# Tuning a nanobody against YabP

The target was sporulation protein YabP, from the Terrabacteria group.

Target sequence: MEFEHKMEGQTQIVTLKNRKNLEITGIKKIESLNSEEFFIHTNLGDMLVRGEQLEMQHLDIEKGILWINGLVYSIEYVESLKKNKNKSSFMGKLFK

Starting nanobody (residues numbered sequentially along the chain): EVQLVESGGGLVQAGGSLRLSCVASGIIVSESALAWYRQPPGNERDWVATINKRSIFYADSVKGRFTVSRDNAKNTLYLQMNSLEPEDTATYYCWDFDSEIWGQGTLVTVSS

Computed backbone of the complex, before any changes:
Amino acid sequence: MEFEHKMEGQTQIVTLKNRKNLEITGIKKIESLNSEEFFIHTNLGDMLVRGEQLEMQHLDIEKGILWINGLVYSIEYVESLKKNKNKSSFMGKLFK
Amino acid sequence: EVQLVESGGGLVQAGGSLRLSCVASGIIVSESALAWYRQPPGNERDWVATINKRSIFYADSVKGRFTVSRDNAKNTLYLQMNSLEPEDTATYYCWDFDSEIWGQGTLVTVSS
Repeated sequence: MEFEHKMEGQTQIVTLKNRKNLEITGIKKIESLNSEEFFIHTNLGDMLVRGEQLEMQHLDIEKGILWINGLVYSIEYVESLKKNKNKSSFMGKLFK
Repeated sequence: EVQLVESGGGLVQAGGSLRLSCVASGIIVSESALAWYRQPPGNERDWVATINKRSIFYADSVKGRFTVSRDNAKNTLYLQMNSLEPEDTATYYCWDFDSEIWGQGTLVTVSS
């Protein structure tokens, strides 16, 4: 009851096909990206996608839709890293 | 204040080439994540390409025909468009990931 109320109005779909074709909705901002990692702000929290030979296949920033192709290792919601200066500094140095 | 100014658009025949420029102020192009988008007449903006310090990505529709590059001395992002098709007709915009600022756009018309 109270838990469902907190999530009301937030929608996101993550679709991974054959561990290679990843579609994510609810994108607010892409913080960093390269062929091994995408770090993304979404409507349901920050997300880290790790893999190999990752490529941005499509980005509709107005609708908040991102497609990533490549070999996906993991998709993680990053709760402990929001507002983390050290994580931001590390990722900024590597992926900008 | 971040500002992006596109230029280089014009009328070109199918099969032709054109180079677009995006001159930036308030950011350092070589250290920024930037994108090219295009908006065909009567349609939504479509992603064309993204560049950051380490990577360049292209939409499938432009791979092999379009090339993104930078001139750090001029703080300018380029889009080299080759083998142009009528479907490439659009207003082209550059966009900065961090500030989320759009340029004003430059019109490209490809005639058959």

All the structures and effects on binding below were computed, not measured.

## 1. R54E

Once R54E was made, the predicted interaction with the target was strengthened. In the nanobody's CDR2, R54 had only grazed the target's N34, and the glutamate merely brushed L33 and N34. Such light contacts don't explain the gain, though losing a positive charge may have helped. This mutant became the template, the best design so far and the base for the next swap.

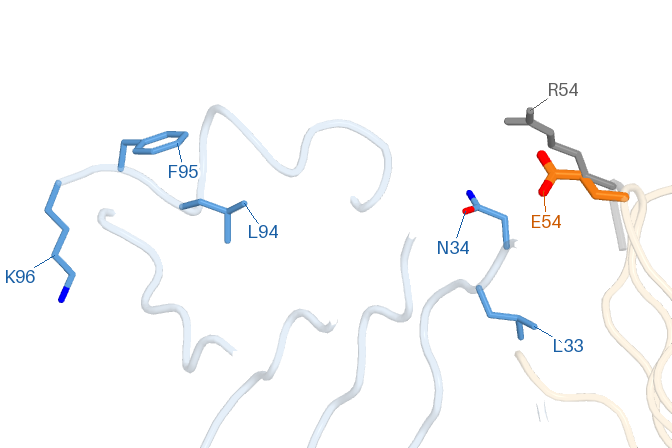
R54E near the target's L33, N34 and K96, with the old side chain in gray, the new one in orange and target residues in blue. Dashes in these pictures mark polar contacts in a single prediction; some don't hold up in repeat predictions, and the text doesn't count them.

## 2. E100K

Here the swap was E100K, and predicted binding was greatly diminished. E100, in CDR3, had rested against the target's K29 and formed a salt bridge with it. With lysine there, the nanobody could not be placed on the target with any confidence, probably because an attractive pair of charges had become a repulsive one. The template kept E100.

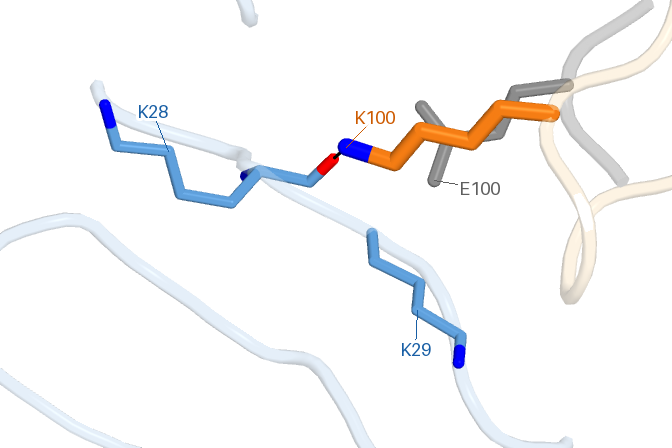
E100K beside the target's K28 and K29.

## 3. E54V

For predicted binding, E54V was very harmful. Like the glutamate, valine only skimmed the target's L33 and N34, and it also brushed K96. But the whole nanobody shifted, losing the salt bridge from its E100 to the target's K29 and the contact between its W102 and the target's I61. A branched, hydrophobic side chain may sit poorly here, although the local contacts don't show why. E54 stayed.

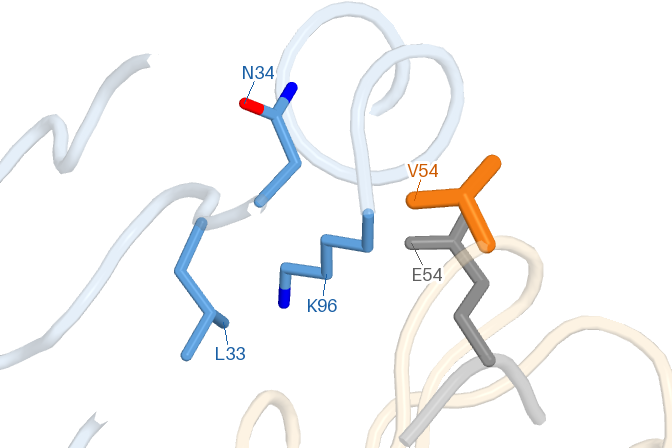
E54V with the target's L33, N34 and K96.

## 4. D98T

D98T made the nanobody bind much worse in the prediction. This CDR3 residue hydrogen-bonded to the target's K29 through its own backbone, and threonine preserved that bond, so the contacts leave the drop unexplained. One possibility is that aspartate's negative charge mattered near the lysine even without a direct salt bridge. The swap was dropped.

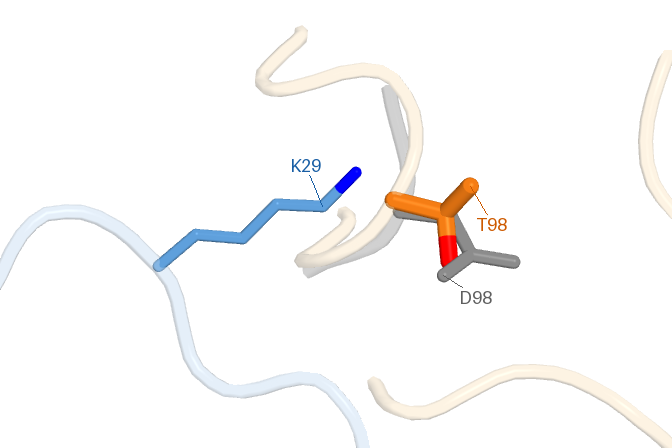
D98T next to the target's K29.

## 5. F57D

With F57D in place, the modelled interaction was severely undermined. The CDR2 phenylalanine had lain against the target's L33, E55 and M56, whereas the mutant had no reliable binding position. Aspartate likely failed on both shape and charge: it cannot cover leucine and methionine as a ring does, and it brings a negative charge toward the target's E55. The template retained F57.

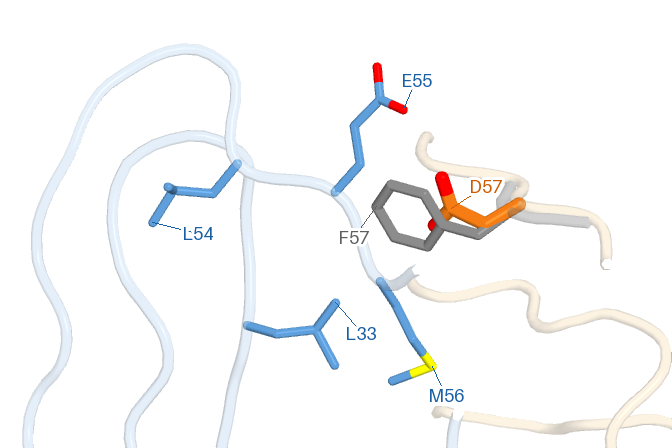
F57D laid onto the template's pose, with the target's L33, L54, E55 and M56.

## 6. T50F/E54S/F97Q

This mutant combined T50F/E54S/F97Q, and predicted binding was enhanced. In CDR2, T50 had leaned only on the target's M56, while F50 spread across L33, M56 and L59. S54 made a hydrogen bond to the backbone of the target's L33, which E54 had just grazed. In CDR3, F97 had covered the target's I30, M56 and L59. Q97 instead lay along K29 and I30 and hydrogen-bonded to the I30 backbone.

Elsewhere, the nanobody's K63 gained a salt bridge to the target's E55, and its W102 picked up the target's E62. It lost the hydrogen bond from N52 to the target's L33 backbone, along with the D98 hydrogen bond and E100 salt bridge to the target's K29.

In effect, the ring covering the target's M56 and L59 now came from CDR2, which may have freed position 97 for a polar role. This mutant alone could not assign credit to any one swap, and all three entered the template.

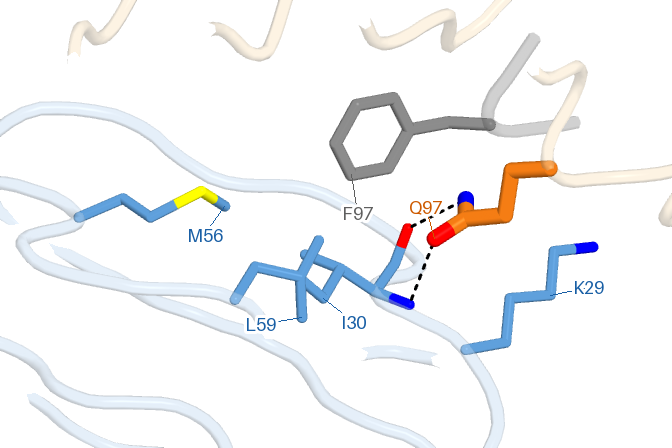
F97Q with the target's K29, I30, M56 and L59.

## 7. F50L

F50L was highly detrimental to computed binding. Leucine still met the target's L33 and M56 but no longer reached L59, as phenylalanine had. Being hydrophobic was apparently not enough, and the position seemed to need a ring broad enough to span the patch. F50 remained.

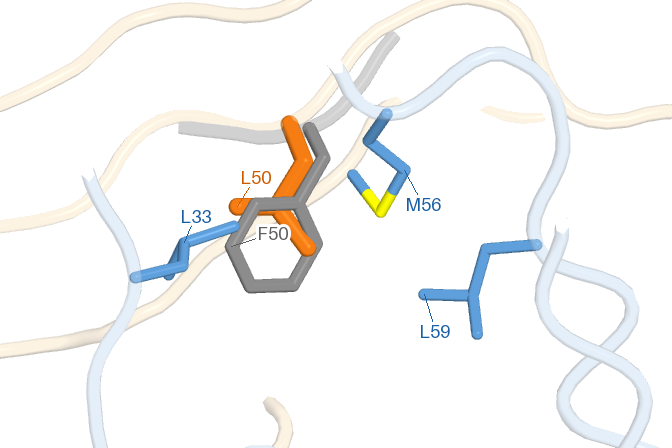
F50L facing the target's L33, M56 and L59.

## 8. S55E

With S55E, the nanobody was predicted to bind about the same. Its CDR2 serine had made only glancing contact with the target's L33 and N34, and glutamate settled against N34. That closer contact brought no clear benefit, as might be expected at the rim of an interface. The template kept S55.

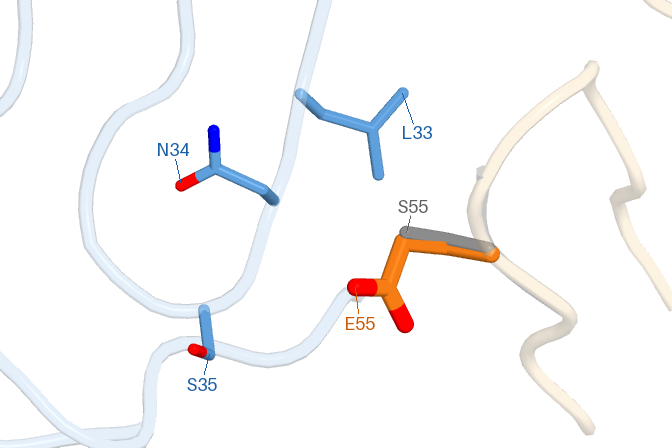
S55E near the target's L33, N34 and S35.

## 9. S54A

After S54A, the predicted interaction was essentially preserved. Alanine lacks serine's hydroxyl, so the hydrogen bond to the target's L33 backbone gave way to a faint touch. That bond therefore seemed dispensable, a reminder that a hydrogen bond to a partner may be worth little more than one to water. With nothing gained, S54 stayed.

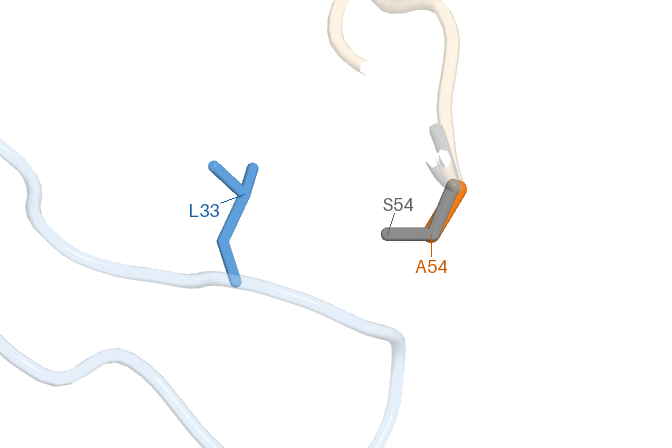
S54A beside the target's L33.

## 10. S55A

Next came S55A, which left modelled binding largely unaffected. Serine had skimmed the target's L33 and N34, and alanine skimmed just L33. Since both a longer, charged side chain and a small nonpolar one were tolerated, the nanobody's position 55 appeared to contribute little. The template was unchanged.

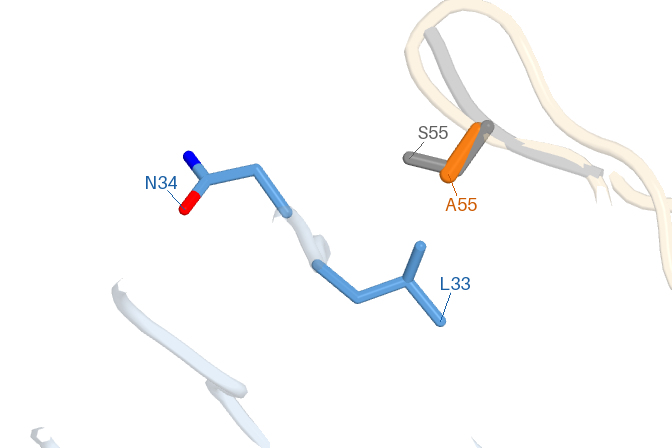
S55A with the target's L33 and N34.

## 11. W95A

For predicted binding, W95A was deeply damaging. The CDR3 tryptophan had pressed against the target's I61, and without it no dependable complex emerged. Alanine's methyl group presumably left a gap where the large indole had shielded the isoleucine from water, and the swap may also have unsettled the nanobody's own loop. W95 was retained.

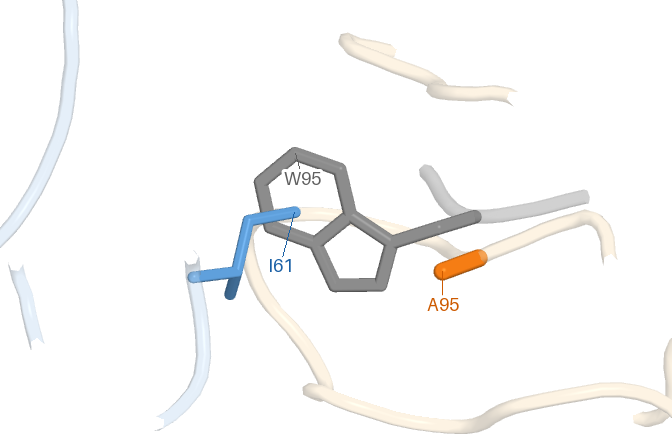
W95A opposite the target's I61.

## 12. F50V

F50V was predicted to make the nanobody a far poorer binder. Where phenylalanine had bridged the target's L33, M56 and L59, valine left the binding position uncertain. Together with the leucine mutant, this suggested that smaller aliphatic side chains could not fill the space in this template. F50 stayed in place.

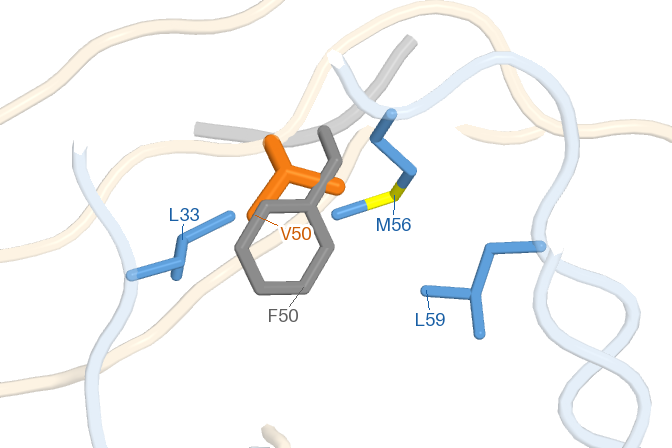
F50V with the target's L33, M56 and L59.

## 13. Q97F

Once Q97F restored the original residue, the predicted interaction was badly weakened. Glutamine's contacts with the target's K29 and I30 disappeared, including its hydrogen bond to the I30 backbone. The phenylalanine lay against the target's L59 instead, and the nanobody's F50 lost its own contact there. The two rings may have competed for the same leucine, which would explain why F97 was workable alongside T50 but costly alongside F50. The template kept Q97.

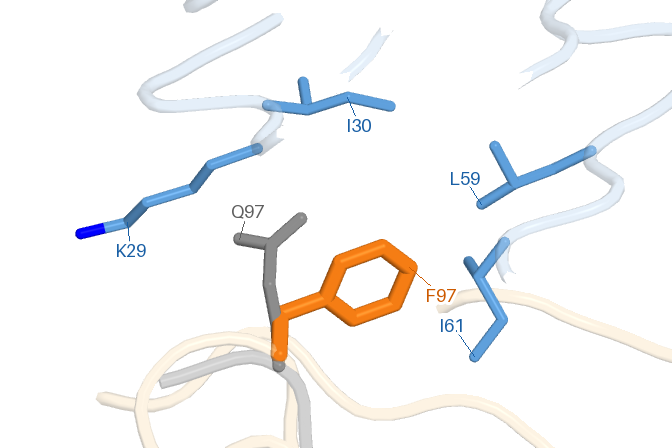
Q97F among the target's K29, I30, L59 and I61.

## 14. N52F

Here N52F was tried, and computed binding improved. In this template the CDR2 asparagine hardly reached the target's L33, whereas phenylalanine nestled against it, probably extending the hydrophobic cover supplied by the nanobody's F50 and F57.

The nanobody gave up the hydrogen bond from S54 to the target's L33 backbone and the salt bridge from its K63 to the target's E55. Its E44 also no longer sat close to the target's D60, which may have eased a repulsion between like charges. This mutant became the template.

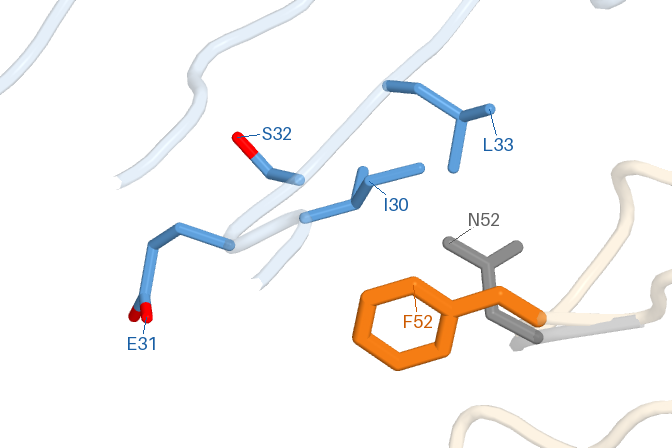
N52F alongside the target's I30, E31, S32 and L33.

## 15. Q97G

Q97G was very costly to predicted binding. Glutamine had rested on the target's K29 and I30 and hydrogen-bonded to the I30 backbone, but glycine only brushed K29. The nanobody's F52 also lost contact with the target's L33. Glycine could hardly crowd F50, so glutamine seemed to provide an anchor of its own, although extra loop flexibility may have added to the loss. Q97 was kept.

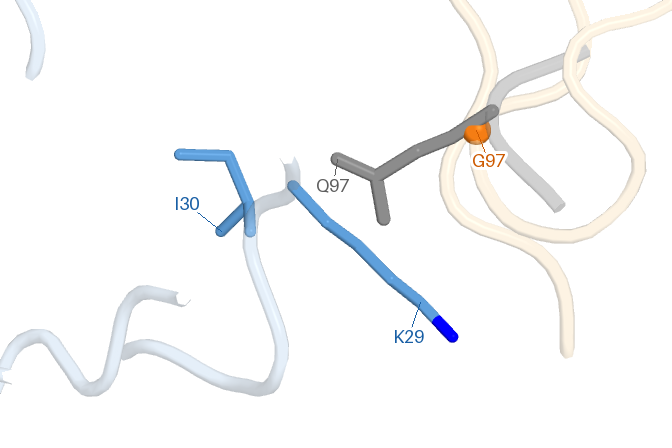
Q97G near the target's K29 and I30.

## 16. S55E

On the template carrying F52, S55E made no real difference to how well the nanobody was expected to bind. Serine now rested against the target's L33, and glutamate kept that contact while adding N34. As before, reaching the asparagine seemed to be worth little, and S55 stayed.

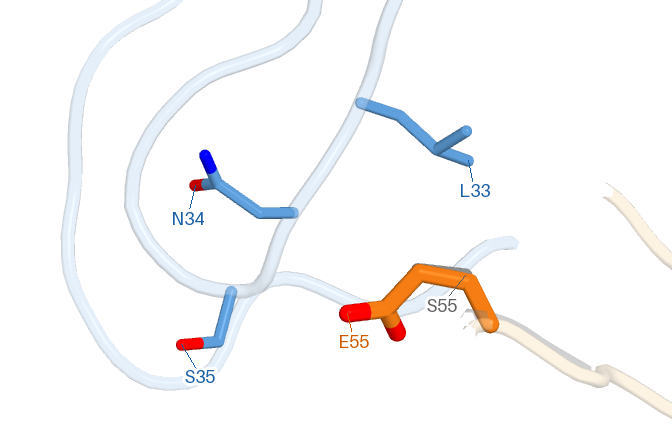
S55E in the F52 template, with the target's L33, N34 and S35.

## 17. S55N

With S55N made, the modelled interaction held at about the template's level. Asparagine lay against the target's L33, as serine had, and added a hydrogen bond to its backbone. The new bond gave no clear advantage, perhaps because water could satisfy the same groups about as well. The swap was not carried forward.

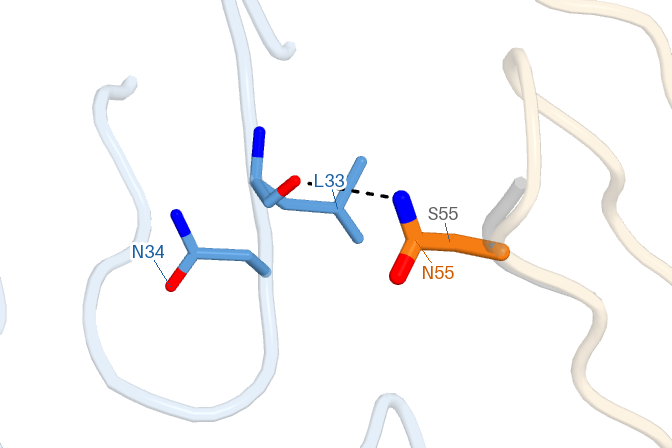
S55N beside the target's L33 and N34.

## The resulting design

The best design was mutant 14, which differed from the starting nanobody by T50F/N52F/R54S/F97Q. It was predicted to bind far better than the start, and its interface was modelled with confidence.

Final sequence: EVQLVESGGGLVQAGGSLRLSCVASGIIVSESALAWYRQPPGNERDWVAFIFKSSIFYADSVKGRFTVSRDNAKNTLYLQMNSLEPEDTATYYCWDQDSEIWGQGTLVTVSS

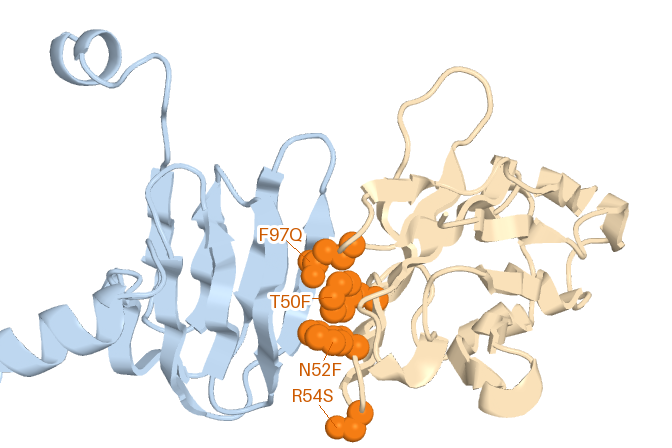
The whole final complex, with the target in pale blue, the nanobody in pale orange and the side chains that differ from the start as orange spheres.

## What YabP wants from a binder

The predictions favored broad aromatic cover over the target's hydrophobic residues. The nanobody's F50 spanned the target's I30, L33, M56 and L59, with F52 and F57 adding cover around L33, while W95 held the target's I61. At the nanobody's position 97 they favored glutamine, which could hydrogen-bond to the target's I30 backbone. They also favored acidic side chains at positions 98 and 100 near the target's K29, though both were tested only on an early template and only D98 formed that salt bridge in the end.

The framework supplied contacts that no swap tested. Y37 hydrogen-bonded to the backbone of the target's L59 and I61, W47 lay along target residues M56 to L59, and W102 met I61 and E62. The nanobody's E44 and R45 paired with the target's K63 and E62 respectively, and its D60 hydrogen-bonded to the target's Q57.

The nanobody's position 55 accepted every residue tried, and position 54 did about as well with alanine as with serine. The predictions argued against valine at 54, lysine at 100, aspartate at 57, glycine at 97, a second ring at 97 beside F50, and shrinking the aromatic side chains at 50 or 95.